# Side-chain swaps in a nanobody designed against ribosomal protein bL17

The target is large ribosomal subunit protein bL17 from unclassified Elusimicrobiota.

Target sequence: MKTFAGRKLGRPTASRMMMLRNLATSLLQHEKIITTLPRAKELSRYAEKIITAAKGEVPVTARREVSGKVLNRDVQKKLFEVLVPRYSARSGGYTQIVRTGFRTGDSAPMALIRLIP

Starting nanobody (VHH), numbered sequentially rather than by an antibody scheme: EVQLVESGGGLVQAGGSLRLFCAASGFTISGYNMAWLRQAPGKRREWVAYILSEGVPIYADSVRDRFTISRDNAKNTVSLQMNSLKPEDTAIYFCAAAKAVGSDEVDIEGDMEHWGQGTQVTVSS

All structures and binding effects described here are predicted by computation; none has been measured in the laboratory.

Design 1. The binder receives Tyr50Met in CDR2 and Val106His in CDR3. The starting design cannot be placed reliably on the target, so neither original residue has known contacts. Together, the swaps lower the predicted affinity. The variant's placement is also uncertain, leaving no structural explanation, and the starting design is retained.

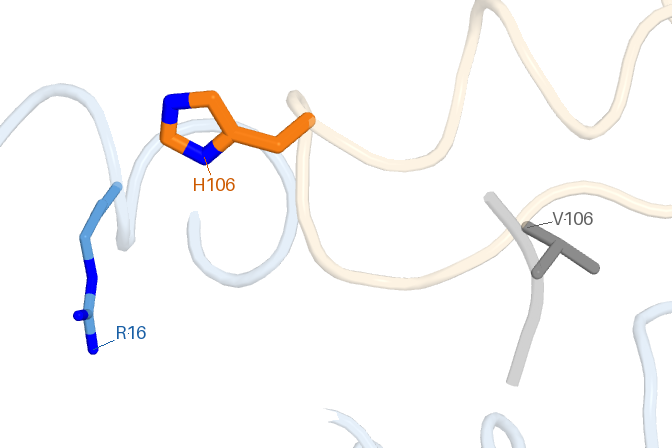
Val106His near target Arg16, with the old binder overlaid on the new pose, the old side chain in gray, the new one in orange and the target in blue. Here and below, any dashes link polar atoms that lie close in one sampled model; the text goes by what most predictions agree on, which may be fewer bonds.

Design 2. Tyr50Trp enlarges the aromatic side chain at the same CDR2 position, whose partners are unknown. In complex with the target, the variant is predicted to bind less favorably than the starting design. It adopts no dependable pose, so the cost cannot be traced to a contact, and Tyr50 stays.

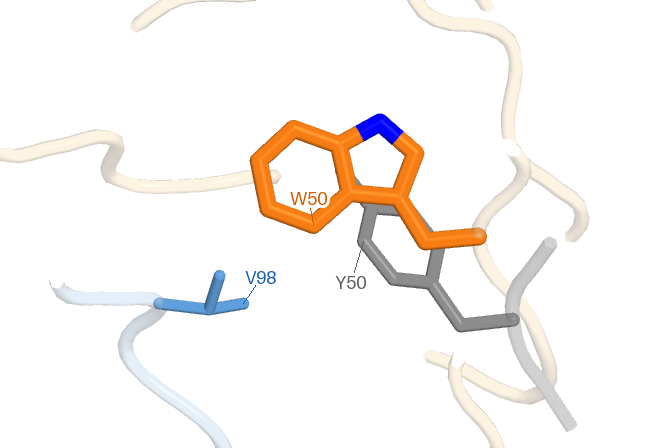
Tyr50Trp, shown with target Val98.

Design 3. Ile58Leu moves a side-chain branch in CDR2, and Glu105Asp shortens an acidic side chain in CDR3; neither old residue has assignable contacts. The variant is predicted to be a weaker binder than the starting design. Its binding mode is unresolved, and the two swaps are dropped without either being singled out.

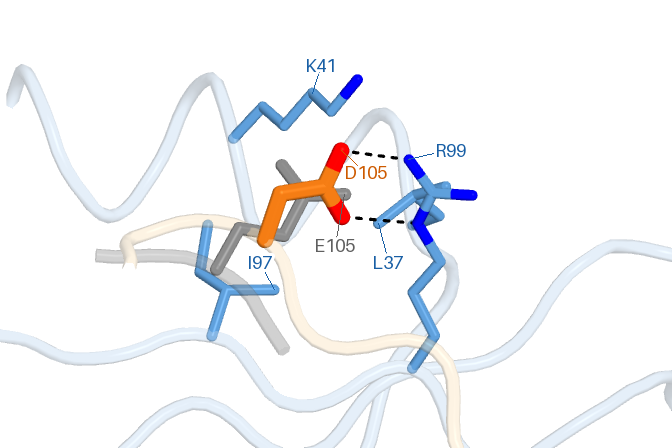
Glu105Asp, shown with target Leu37, Lys41, Ile97 and Arg99.

Design 4. Glu105Asp is paired with Val106Ile, which adds a carbon to the next CDR3 residue, again without known starting contacts. The pair gives a computed affinity below that of the starting design and is not kept. The modelled complex is too uncertain to suggest why.

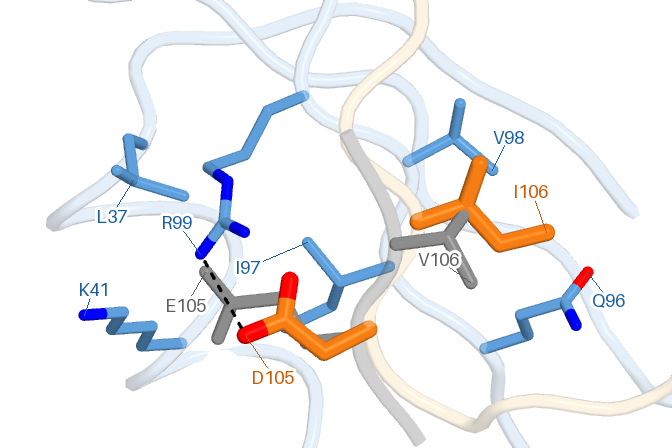
Val106Ile and Glu105Asp, with target Leu37, Lys41 and Gln96 to Arg99.

Design 5. Asp104Arg replaces a short acidic CDR3 residue, whose contacts are undefined, with a long basic one. The variant is predicted to bind more favorably than the starting design and becomes the best design so far. A defined pose emerges, in which Arg104 forms a salt bridge with target Glu48, rests against target Gly93 and hydrogen-bonds to the backbone of target Thr95. Its own backbone pairs with that of target Ile97. Charge complementarity probably helps anchor the loop, since an aspartate here would tend to repel the glutamate that arginine attracts.

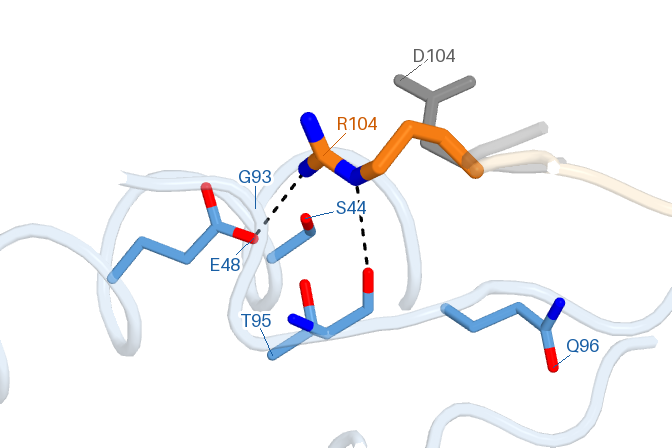
Asp104Arg, with target Ser44, Glu48, Gly93, Thr95 and Gln96.

Design 6. Glu105Ser removes a CDR3 carboxylate that forms salt bridges with target Lys41 and Arg99, on a side chain lying against target Ile97 and Arg99. The variant behaves in the model as a much poorer binder than the best design so far, and Glu105 is kept. The binder can no longer be placed with confidence. A small neutral serine presumably lacks both the reach and the charge to engage this basic patch.

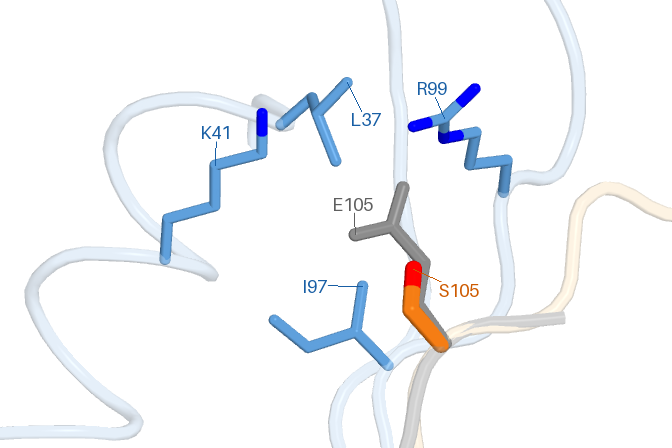
Glu105Ser, with target Leu37, Lys41, Ile97 and Arg99.

Design 7. Glu54Asp and Val56Phe alter CDR2, where Glu54 forms a salt bridge with target Arg114 and Val56 touches target Lys32. Introduced together, they greatly improve the predicted affinity, and both are carried forward. Asp54 keeps the salt bridge, while Phe56 spans target Lys32, Leu112 and Arg114. Binder Ile58 gains contact with target Val98, although binder Leu52 parts from target Arg114 and binder Glu105 loses its bridge to target Lys41. The ring plausibly helps by covering the leucine and the aliphatic stems of the basic residues, but neither swap is tested alone.

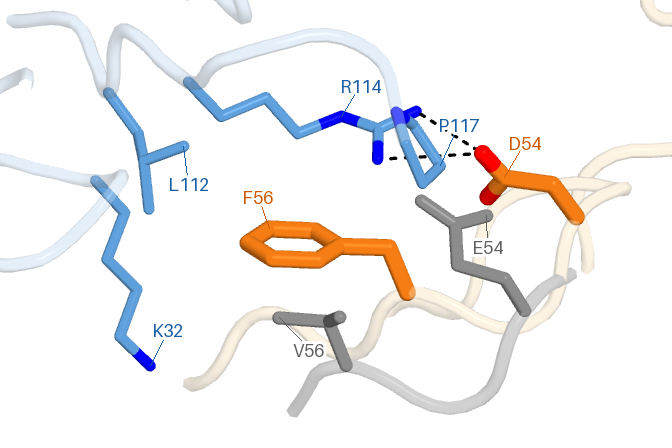
Val56Phe and Glu54Asp, with target Lys32, Leu112, Arg114 and Pro117.

Design 8. Arg104Gly removes the CDR3 side chain that engages target Glu48, Gly93 and Thr95. The variant is computed to bind far less favorably than the best design so far and is set aside. Gly104 makes backbone hydrogen bonds with target Thr95 and Ile97, but the bridge to target Glu48 is gone. Binder Ser103 trades its hydrogen bond with target Gln96 for contact with target Ile116, binder Trp47 loses its packing against target Thr100, and binder Glu105 regains target Lys41. Backbone pairing apparently cannot replace the arginine side chain, and glycine may also loosen the loop.

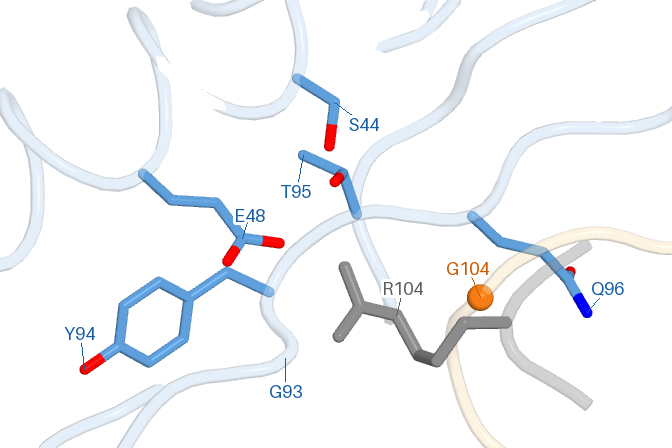
Arg104Gly, with target Ser44, Glu48 and Gly93 to Gln96.

Design 9. Glu109Met and Met112Leu lie later in the binder's CDR3. Glu109 only grazes target Thr100 and Gly101, and Met112 has no persistent partner on the target. The variant is predicted to be an improved binder and becomes the best design so far. Neither new residue holds a lasting target contact, although binder Leu52 returns to target Arg114. Contacts at the swapped sites do not explain the gain, which may arise indirectly through loop conformation.

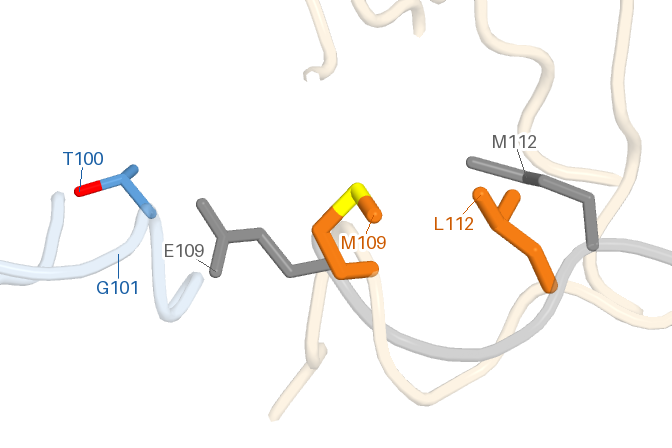
Glu109Met and Met112Leu in the binder, with target Thr100 and Gly101.

Design 10. Val106Glu places a charge on a CDR3 residue that sits against target Val98 and pairs its backbone with target Ile97 and Arg99. The swap reduces the computed affinity relative to the best design so far and is not kept. Glu106 preserves the backbone bonds but loses the contact with target Val98. Binder Ile108 also lets go of target Arg99 and Thr100, while binder Tyr50 engages the latter. A carboxylate is probably a poor partner for the nonpolar valine surface.

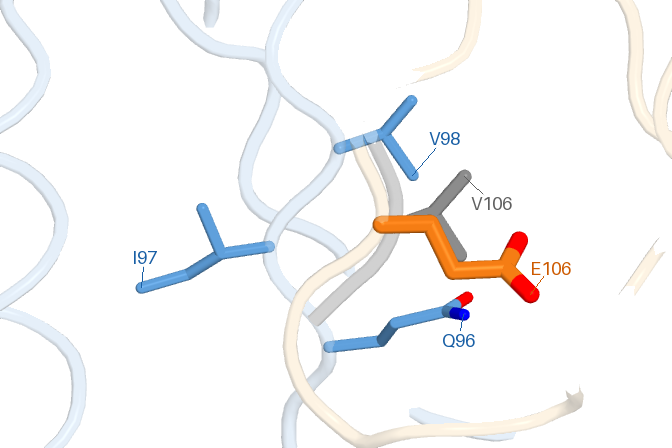
Val106Glu, with target Gln96, Ile97 and Val98.

Design 11. Ile108Tyr changes a CDR3 residue that nestles against target Val98 and Thr100 and shares a backbone hydrogen bond with target Arg99. The variant is predicted to bind much less favorably than the best design so far, so Ile108 stays. No reliable pose remains. The long, rigid phenolic side chain may not fit where isoleucine does without disturbing the backbone pairing.

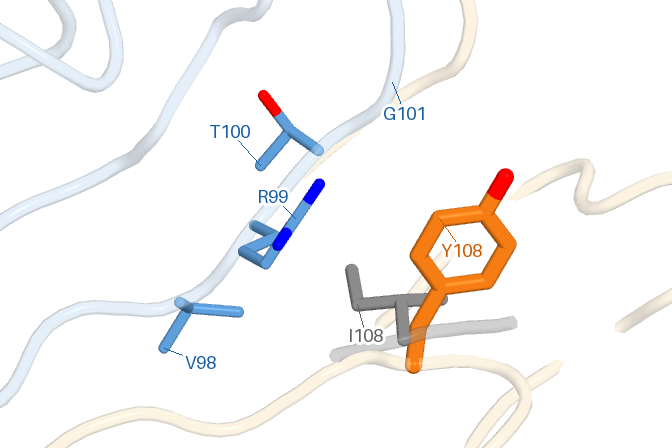
Ile108Tyr, with target Val98, Arg99, Thr100 and Gly101.

Design 12. Asp107Arg reverses the charge of a CDR3 residue that lies along target Arg99 and forms a salt bridge with it. The variant behaves in the model as a weaker binder than the best design so far and is dropped. Arg107 still touches target Arg99, but now brings a positive charge close to it. Exchanging attraction for repulsion is the likely cost.

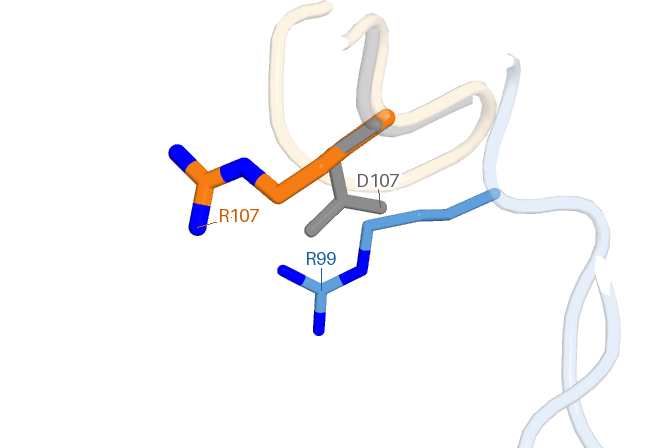
Asp107Arg, shown with target Arg99.

Design 13. Leu52Thr in CDR2 and Ile108Glu in CDR3 make two nonpolar positions polar. Leu52 contacts target Arg114, while Ile108 contacts target Val98, Thr100 and the Arg99 backbone. The pair gives a predicted affinity far below that of the best design so far, and neither swap is kept. The binder's placement becomes uncertain. A charge beside target Val98 could be responsible, as suggested for design 10, but the threonine may also contribute.

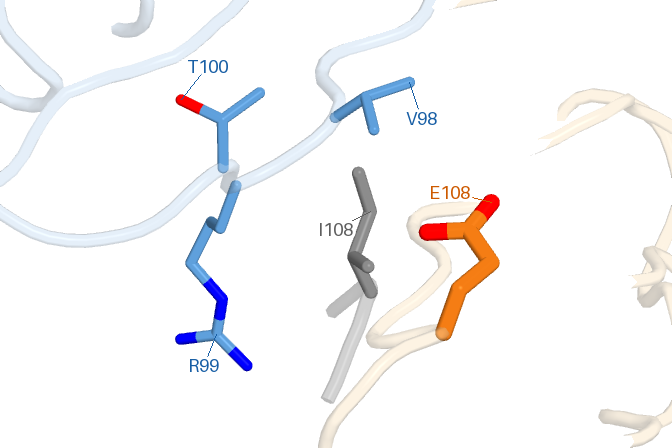
Ile108Glu, with the variant overlaid on the earlier design's pose beside target Val98, Arg99 and Thr100.

Design 14. Phe56Tyr adds a hydroxyl to the CDR2 ring covering target Lys32, Leu112 and Arg114, and Asp107Leu removes a CDR3 charge paired with target Arg99. In the modelled complex, the variant is expected to bind far less favorably than the best design so far, and it is discarded. Tyr56 retains target Leu112 and Arg114 but not Lys32, and Leu107 touches target Arg99 without a salt bridge. Both losses may matter, and their shares cannot be separated.

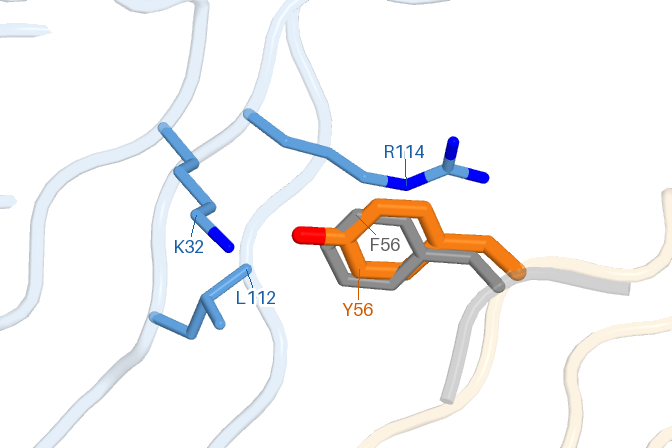
Phe56Tyr, with target Lys32, Leu112 and Arg114.

Design 15. Leu52Phe enlarges a CDR2 side chain that leans on target Arg114. The variant is predicted to be a poorer binder than the best design so far, and Leu52 is retained. Phe52 reaches target Val98 as well as Arg114, and binder Asp54 and Val106 pick up target Pro117 and Gln96, respectively. However, binder Phe56 loses target Leu112 and binder Ile58 loses target Val98. The ring seems to gain its contacts at the expense of better-placed neighbors.

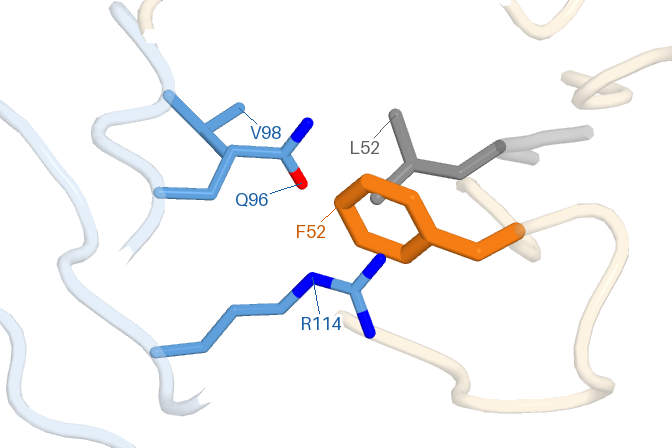
Leu52Phe, with target Gln96, Val98 and Arg114.

Design 16. Ile58Trp puts an indole at the CDR2 position that meets target Val98 and Leu112. The swap sharply reduces the computed affinity relative to the best design so far and is not kept. Trp58 contacts target Ile34 and Thr100 instead. Binder Val106 gains target Gln96, but binder Arg104 loses its hydrogen bond to target Thr95, and binder Ile108 loses its hold on target Arg99 and Thr100. The indole is probably too bulky for the original site, and the disturbance appears to spread into CDR3.

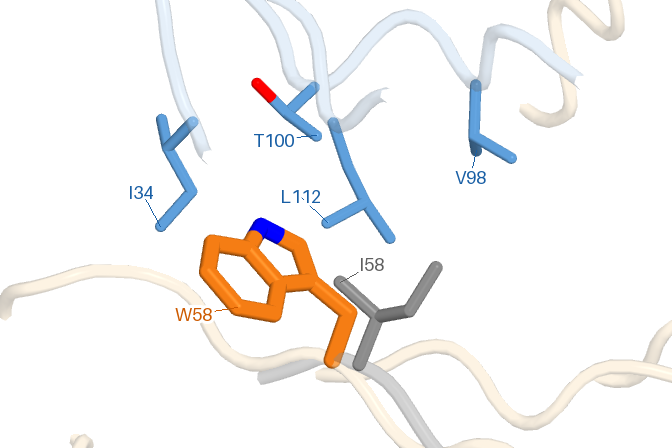
Ile58Trp, with target Ile34, Val98, Thr100 and Leu112.

Design 17. Glu105Asp and Val106Ile, the pair from design 4, are now made in the best design so far. Here Glu105 lies against target Ile97 and Arg99, forming a salt bridge with the latter, and Val106 touches target Val98. The variant is predicted to bind about as favorably as its parent, which is retained. Asp105 keeps the bridge but loses the packing, while Ile106 keeps valine's contacts and adds target Gln96. These small changes may offset each other. The contrast with design 4 suggests that the effect of a swap depends on the surrounding sequence.

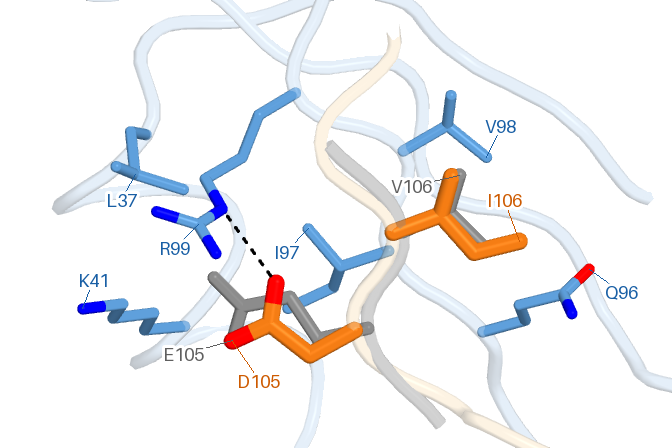
Val106Ile and Glu105Asp, with target Leu37, Lys41 and Gln96 to Arg99.

Design 18. Ile58Leu is combined with Val106Ile. Both old residues touch target Val98, and Ile58 also meets target Leu112. The variant behaves in the model as a binder roughly equivalent to the best design so far, and the swaps are not adopted. Leu58 keeps the same partners, and Ile106 again adds target Gln96 with its backbone bonds intact. Both sites appear to tolerate aliphatic residues of similar size.

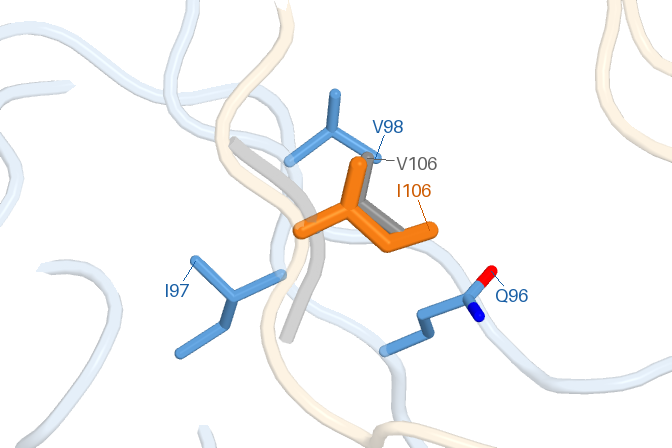
Val106Ile, with target Gln96, Ile97 and Val98.

The best design overall is design 9, which carries Glu54Asp, Val56Phe, Asp104Arg, Glu109Met and Met112Leu. It has a confidently modelled interface and is predicted to bind far better than the starting design.

Final sequence: EVQLVESGGGLVQAGGSLRLFCAASGFTISGYNMAWLRQAPGKRREWVAYILSDGFPIYADSVRDRFTISRDNAKNTVSLQMNSLKPEDTAIYFCAAAKAVGSREVDIMGDLEHWGQGTQVTVSS

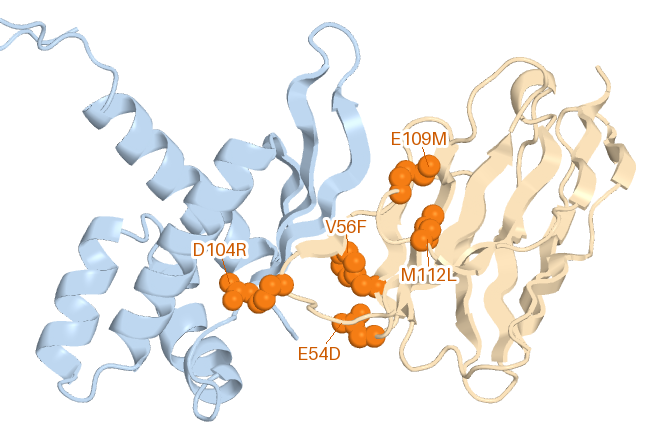
The whole final complex, with the target in pale blue, the binder in pale orange and the side chains that differ from the start as orange spheres.

The predictions favor a binder whose CDR3 runs along the target strand from Thr95 to Thr100, pairing backbone to backbone through binder positions 104, 106 and 108. Binder Ser103 and framework Trp47 support this arrangement at target Gln96 and Thr100, respectively. The favored charges complement the target's: arginine at binder 104 faces target Glu48, and acidic residues at binder 105 and 107 face target Arg99. Target Val98 is best met by medium-sized aliphatic side chains, namely valine or isoleucine at binder 106, isoleucine at 108, and isoleucine or leucine at 58. In CDR2, the favored combination sets Leu52 and Asp54 against target Arg114, with Phe56 across target Lys32, Leu112 and Arg114.

The predictions disfavor removing or reversing the charges at binder 104, 105 and 107, placing a carboxylate against target Val98, and introducing aromatic bulk at binder 52, 58 or 108. A larger side chain is not expected to help when its new contacts displace the existing packing or backbone hydrogen bonds.